Side-chain preferences in a nanobody directed at adenine phosphoribosyltransferase

The target is adenine phosphoribosyltransferase from Frankia casuarinae, an enzyme of purine salvage.

Target sequence: MTSIDDAPQRSAAHDAVAEVLRGHIRDIPDWPQPGVVFKDITPLLATPTAFGVVIGALADAARALGATTIAGIEARGFLLAAPVADRLGTGLVPIRKQGKLPGPTRSASYDLEYGAATIEIHADAVHDGDRVLLVDDVLATGGTAAAAHSLLAAGGGEVVGLAVLMELSFLPGRDRVAPLDVVSLLTI

Starting nanobody (VHH): QVQLQESGGGLVQAGGSLRLSCAASGSDYTFDAMGWYRQAPGKQRELVAHSILGGRNKYADSVKGRFTISRDNAKNTVYLQMNSLKPEDTAVYYCNAKRLVIGFAEATYWGQGTQVTVSS

Co-folded model of the target and the binder:
Amino acid sequence: MTSIDDAPQRSAAHDAVAEVLRGHIRDIPDWPQPGVVFKDITPLLATPTAFGVVIGALADAARALGATTIAGIEARGFLLAAPVADRLGTGLVPIRKQGKLPGPTRSASYDLEYGAATIEIHADAVHDGDRVLLVDDVLATGGTAAAAHSLLAAGGGEVVGLAVLMELSFLPGRDRVAPLDVVSLLTI
Amino acid sequence: QVQLQESGGGLVQAGGSLRLSCAASGSDYTFDAMGWYRQAPGKQRELVAHSILGGRNKYADSVKGRFTISRDNAKNTVYLQMNSLKPEDTAVYYCNAKRLVIGFAEATYWGQGTQVTVSS
Repeated sequence: MTSIDDAPQRSAAHDAVAEVLRGHIRDIPDWPQPGVVFKDITPLLATPTAFGVVIGALADAARALGATTIAGIEARGFLLAAPVADRLGTGLVPIRKQGKLPGPTRSASYDLEYGAATIEIHADAVHDGDRVLLVDDVLATGGTAAAAHSLLAAGGGEVVGLAVLMELSFLPGRDRVAPLDVVSLLTI
Repeated sequence: QVQLQESGGGLVQAGGSLRLSCAASGSDYTFDAMGWYRQAPGKQRELVAHSILGGRNKYADSVKGRFTISRDNAKNTVYLQMNSLKPEDTAVYYCNAKRLVIGFAEATYWGQGTQVTVSS
């Protein structure tokens, strides 16, 4: 494993969620430039039954990992993390790009192909004993997720996993965040 | 424009070996993944192997232990060493390269394909 078995044996329920995602993620050809295909999640967000199914699956992952709080990575991770936190009755920790949070913050940086990026949380966002599930829409290179993990850990939280809608299997994101538990609803 | 040029295909007896090469031109960057797909007559194109930049190589179960993928990033070239070939490996082998673009868009490129025929 676990390459092909990122889930050891996939359940019928997991396959059903993946099918919902495939049916509600729109391919936008030639965006933002010619020769590429962008994965647009807005049909998922706009379809109440599909959105509910996906949020339910993310909430199930949070329960299985024993999460006591949910952290969402801006911007699209917020759209998933907030309803998960609400369904579980937990709090929400917003993780934002540098300069977007008011008041005292902690920050962490990670390398991009062209330069670096910095993300922040409020200095008081997490405490000892917090079990945090990271939530985002896509696991790509893993740089943002790894920085978010370090950031939350430095604040005293235990990151128990990362849950995403889509994992891009042609990139090393899962390896980058190892040994963090990764739950991907759809691998592409 | 990106172009992928395969070489090394041909006819080989079962149990034999072939080495495929694919050189990419027309890009000034290293691809996030380079690899091989294959398509037998009447079947769907299937992944054989991916070399993933900064990650572990991936293989189809049917070729694990027999095929080895490697990459020379300086030459933008990917290789597939195919050992212990079987008649069911007979297919057109297509080079594939993928790049993540800003906004998580994927650029995908394909070669023209090279025939591999394994006789029994």

Residues are numbered sequentially along each chain, without an antibody numbering scheme. The site on the target includes a loop bearing the hydrophobic residues Phe170, Leu171 and Pro172, the nearby helical residue Asp175, and a strand containing Val37 and Phe38. In the starting design, all three of the nanobody's complementarity-determining regions (CDRs) meet the loop, and CDR3 also pairs with the strand through its backbone.

None of these nanobodies has been made or assayed, and all structures and binding effects are computed. Each step applies one change to the incumbent, the best design up to that point, and is judged against it.

1. The first change is F104Y in CDR3, where the binder's phenylalanine rests on the target's Ala140. Computed binding goes up, and the variant becomes the incumbent. Tyr104 lies against Arg76 and Val138 of the target instead. A ring with a polar tip may suit this mixed surface, although the gain could equally come from the shift in packing.

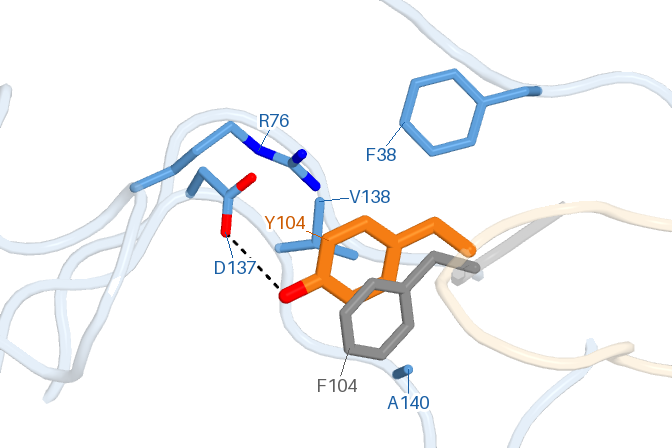
F104Y is shown with the old side chain in gray, the new one in orange, and target residues Phe38, Arg76, Asp137, Val138 and Ala140 in blue. Dashes in these pictures mark polar contacts in a single prediction; the text goes by what most predictions agree on, which may be fewer bonds.

2. G103P replaces the adjacent CDR3 glycine, which has no persistent contact with the target. The change is predicted to strengthen binding and is kept. Pro103 only grazes the target's Phe38 and Arg76, but its neighbours engage: binder Ile102 reaches target Pro32, and binder Tyr104 gains contact with Ile41 and a backbone-to-backbone hydrogen bond with Lys39. Binder Ala105 leaves target Val36. Proline restricts a backbone that glycine leaves flexible, so it probably helps by shaping the loop.

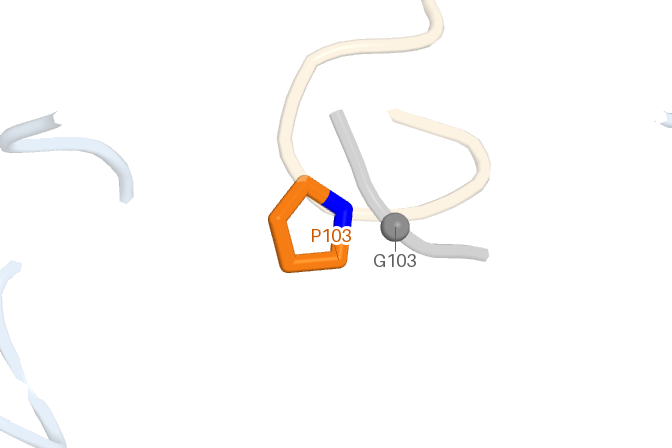
G103P is shown with no target residue near enough to be drawn.

3. In CDR2, R56Y replaces an arginine that lies against the target's Asp175, forming a salt bridge and a backbone hydrogen bond with it. The variant comes out behind in the prediction and is set aside. Tyr56 touches target Pro172 and Asp175 but makes neither polar interaction, suggesting that ring packing is a poor substitute for charge pairing here.

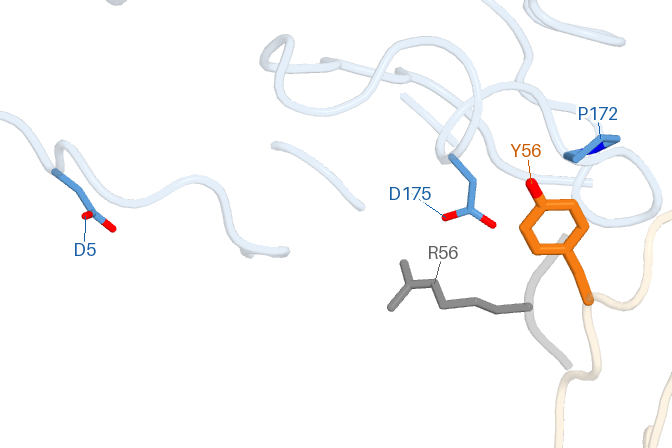
R56Y is shown with target residues Asp5, Pro172 and Asp175.

4. L100F alters a CDR3 leucine that sits against the target's Phe170 and Leu171. Computed binding goes down, so leucine stays. Phe100 keeps both partners and adds target Ala140, Thr141 and Leu168. The wider contact does not explain the loss, though the rigid ring may fit the space awkwardly.

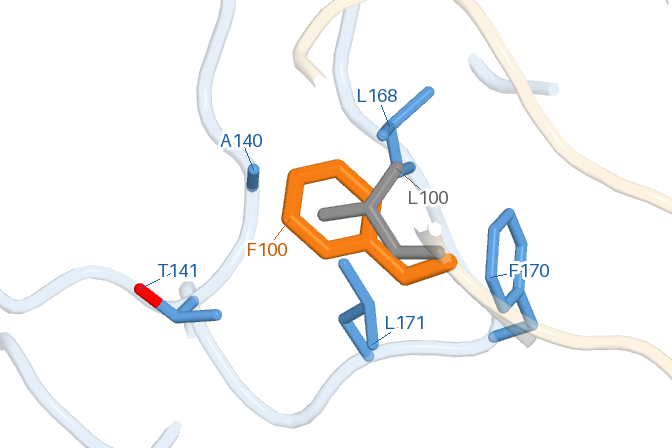
L100F appears among target residues Ala140, Thr141, Leu168, Phe170 and Leu171.

5. This step, R56W, returns to the CDR2 arginine paired with the target's Asp175. The variant is predicted to bind far more weakly, and the incumbent stands. Like tyrosine, tryptophan rests on target Pro172 and Asp175 without the salt bridge or the hydrogen bond. The two results point to a need for positive charge, and the bulkier indole may carry an additional cost.

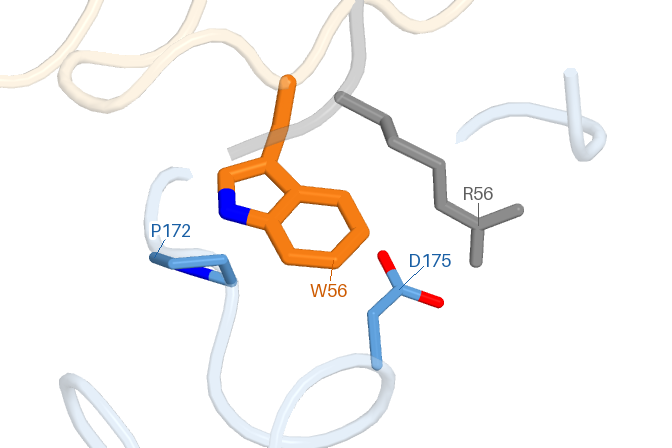
R56W is shown beside target Pro172 and Asp175, with the old binder laid onto the new pose.

6. Y104L replaces the CDR3 tyrosine, which by now contacts the target's Phe38, Lys39, Ile41, Arg76, Asp137, Val138 and Met166, with hydrogen bonds to Asp137 and the Lys39 backbone. The change is predicted to stabilize the complex and is carried forward. Leu104 retains Phe38, Lys39, Val138, Met166 and the backbone bond. Elsewhere, binder Arg56 loses its packing and backbone bond with Asp175 but keeps the salt bridge. Leucine may fit the nonpolar part of this surface without the cost of burying a hydroxyl; the Asp137 bond appears dispensable.

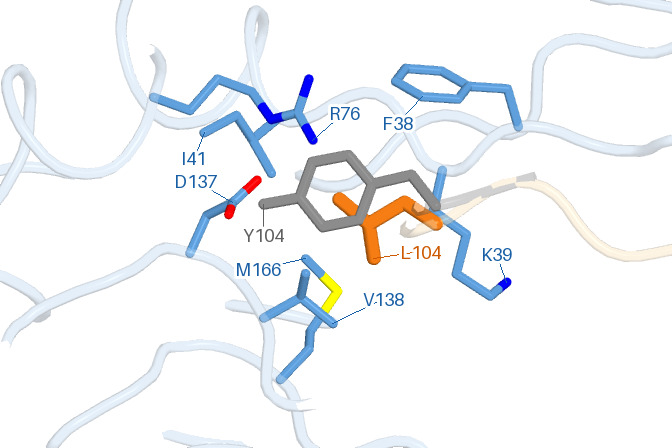
Y104L is shown with target residues Phe38, Lys39, Ile41, Arg76, Asp137, Val138 and Met166.

7. A105L enlarges a CDR3 alanine that lies against the target's Phe38. Computed binding goes down sharply, and alanine is retained. The variant cannot be placed reliably on the target, so its contacts are unknown. Position 105 lies between two binder residues that bond to the target's strand, and a larger side chain plausibly forces the backbones apart.

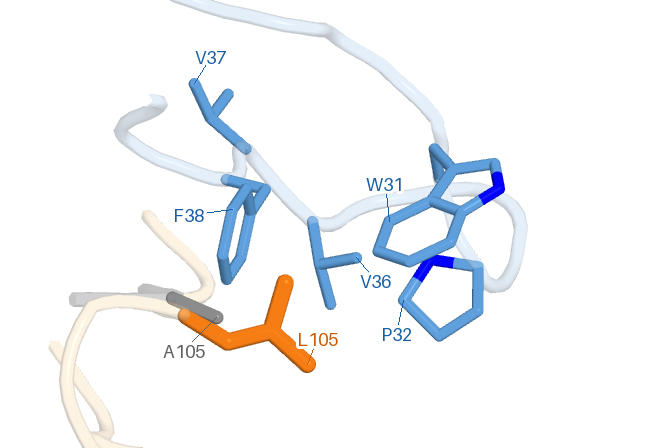
A105L is shown with target residues Trp31, Pro32, Val36, Val37 and Phe38.

8. I52P changes a CDR2 isoleucine that spans the target's Phe170, Leu171 and Pro172. It is predicted to weaken binding and is dropped. Pro52 keeps the latter two but loses Phe170, as do binder Asp32 and Leu100. Binder His50 gains a hydrogen bond to the backbone of target Ser169, apparently too little to offset the thinner packing or proline's constraint on CDR2.

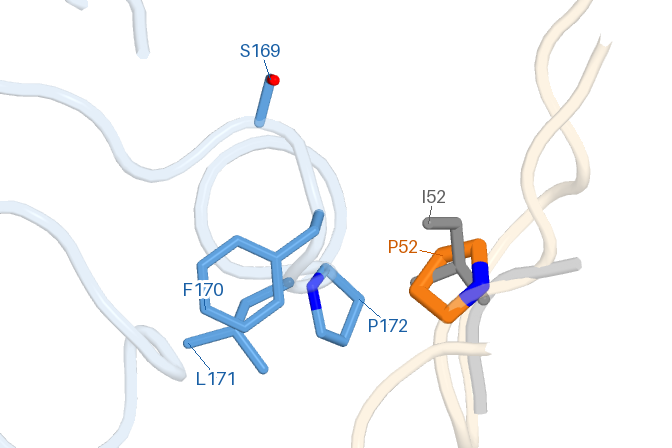
I52P appears beside target residues Ser169, Phe170, Leu171 and Pro172.

9. With L100M, the CDR3 leucine against the target's Phe170 and Leu171 becomes methionine. Predicted binding is essentially unchanged, and the incumbent remains. Met100 holds both contacts and also reaches target Ala140. Together with step 4, this suggests that the position accepts a flexible chain more readily than a ring, and that extra reach earns little.

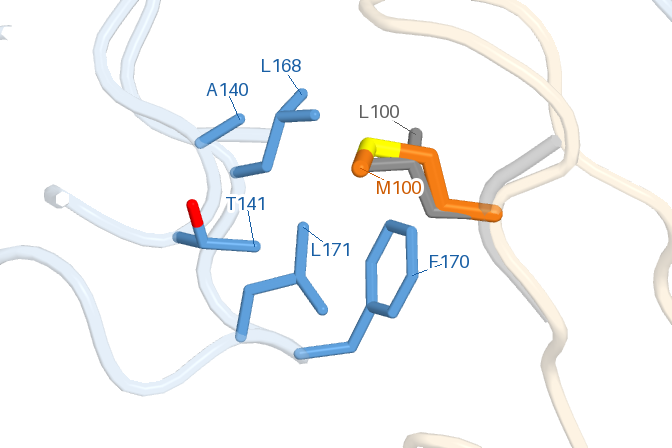
L100M is shown with target residues Ala140, Thr141, Leu168, Phe170 and Leu171.

10. In CDR1, D32Q replaces an aspartate that touches the target's Phe170 and Leu171. The variant comes out far behind in the prediction and is discarded. Gln32 touches the same residues, so the contacts offer no explanation. Aspartate's charge or shorter length may support the conformation of the binder's own loops.

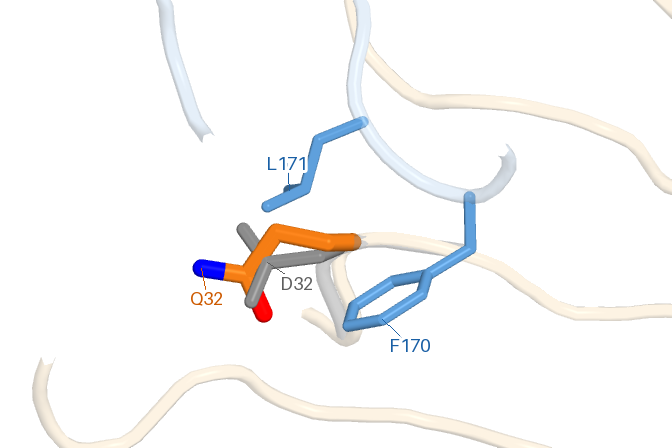
D32Q is shown next to target Phe170 and Leu171.

11. E106W replaces a CDR3 glutamate that lies on the target's Phe170 and shares a backbone hydrogen bond with Val37. The variant is predicted to bind more tightly and becomes the incumbent. Trp106 preserves both interactions and extends to target Lys39, Leu168 and Ile188. Binder Val101 gains target Pro32, while binder Asp32 and Leu100 lose Phe170. The indole probably covers this largely hydrophobic patch better than a carboxylate can.

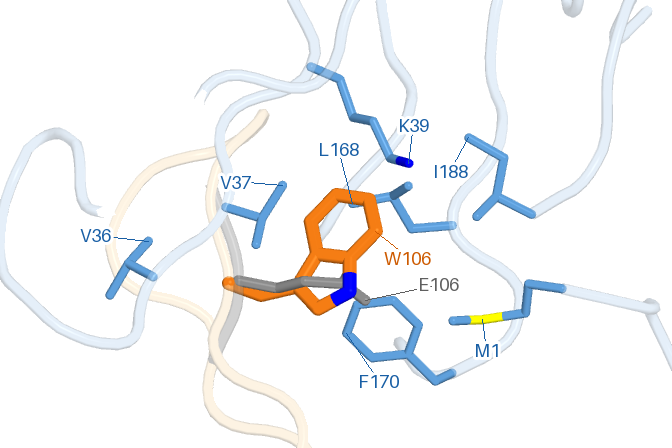
E106W is shown with target residues including Val37, Lys39, Leu168, Phe170 and Ile188.

12. P103F exchanges the CDR3 proline, which in the incumbent only brushes the target's Val138, Ala140 and Leu168. The change is predicted to destabilize the complex, so proline stays. Phe103 makes similarly faint contact, with target Arg76, Ala140 and Leu168, and binder Ile102 loses target Phe38. As in step 2, the position seems to matter through its effect on loop shape.

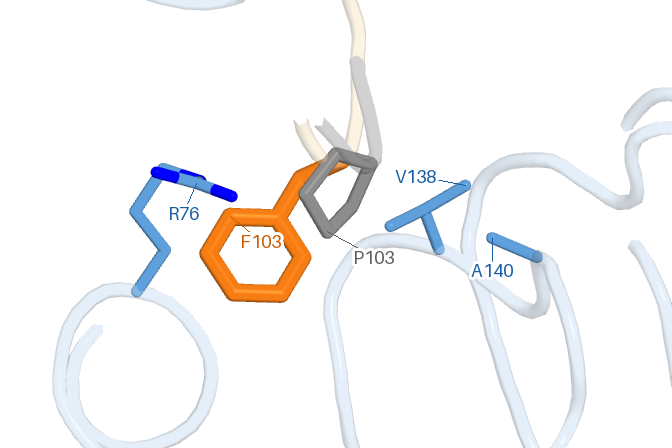
P103F appears with target residues Arg76, Val138 and Ala140.

13. A33Y puts a ring in place of the CDR1 alanine that touches the target's Phe170. The prediction is about level with the incumbent, and the change is not adopted. Tyr33 still contacts only Phe170, while binder Lys58 loses its hydrogen bond to the backbone of target Ser169. There seems to be room for bulk here, but no net reward.

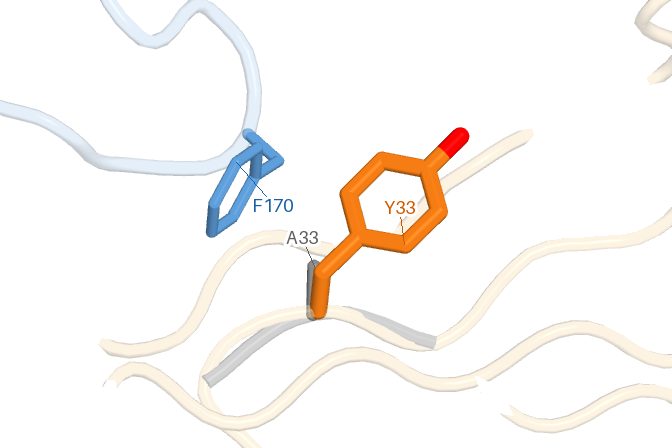
A33Y is shown beside target Phe170.

14. K58A shortens the CDR2 lysine that hydrogen-bonds to the backbone of the target's Ser169. Computed binding hardly moves, and the incumbent keeps its lysine. Ala58 has no lasting contact with the target. The bond therefore seems to contribute little, perhaps because water can satisfy both partners about as well.

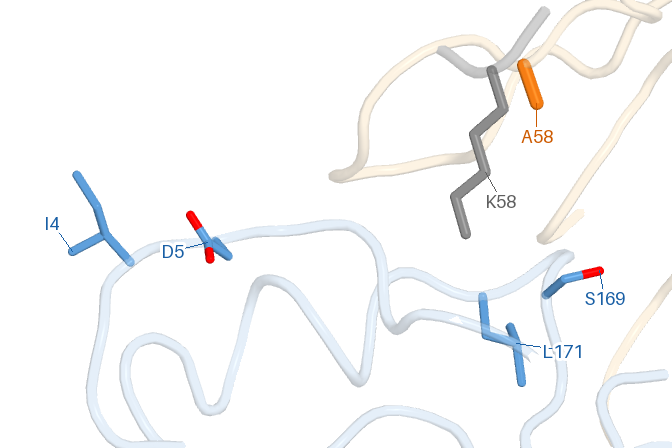
K58A is shown with target residues Ile4, Asp5, Ser169 and Leu171.

15. W106Y replaces the CDR3 tryptophan that covers the target's Lys39, Leu168, Phe170 and Ile188 and bonds to the Val37 backbone. The two designs come out about even in the prediction, and tryptophan is retained. Tyr106 keeps all of these interactions except that with Ile188, and binder Ile102 loses target Phe38. A smaller aromatic ring apparently covers enough of the patch.

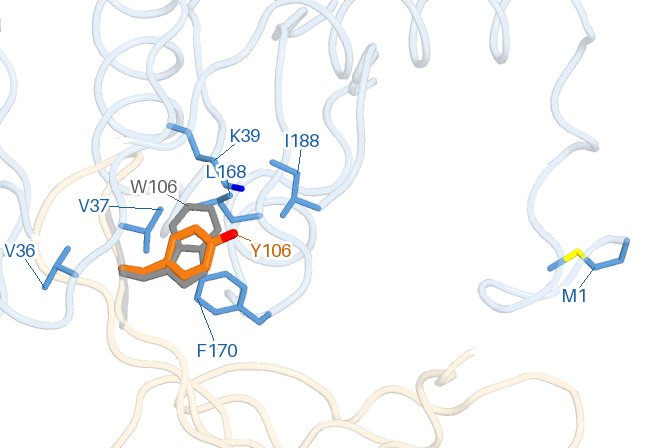
W106Y is shown with target residues including Val37, Lys39, Leu168, Phe170 and Ile188.

The best design overall is the incumbent from step 11, which differs from the start by G103P, F104L (by way of tyrosine) and E106W. It comes out far ahead of the starting nanobody in the prediction, and its interface is modelled with confidence.

Final sequence: QVQLQESGGGLVQAGGSLRLSCAASGSDYTFDAMGWYRQAPGKQRELVAHSILGGRNKYADSVKGRFTISRDNAKNTVYLQMNSLKPEDTAVYYCNAKRLVIPLAWATYWGQGTQVTVSS

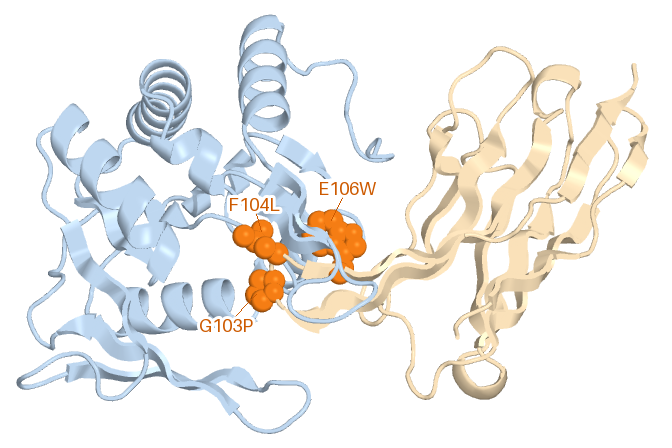
The whole final complex is shown with the target in pale blue, the binder in pale orange, and the side chains that differ from the start as orange spheres.

Against this target, the predictions favor a CDR3 whose backbone pairs with the target's Val37 and Lys39 while its side chains cover the adjacent hydrophobic surface. In the binder, this means proline at 103, probably to set the loop, leucine at 104, a small alanine at 105, and tryptophan or tyrosine at 106. Around the target's Phe170 and Leu171, they favor binder Ile52, Asp32, and leucine or methionine at 100, with Arg56 supplying a positive charge opposite target Asp175. Binder positions 33 and 58 tolerate the changes tried.

The predictions disfavor aromatic rings at binder positions 56, 100 and 103, proline at 52, leucine at 105 and glutamine at 32. More contact is not in itself an advantage: at both 100 and 104, leucine is predicted to give tighter binding than an aromatic residue that touches more of the target.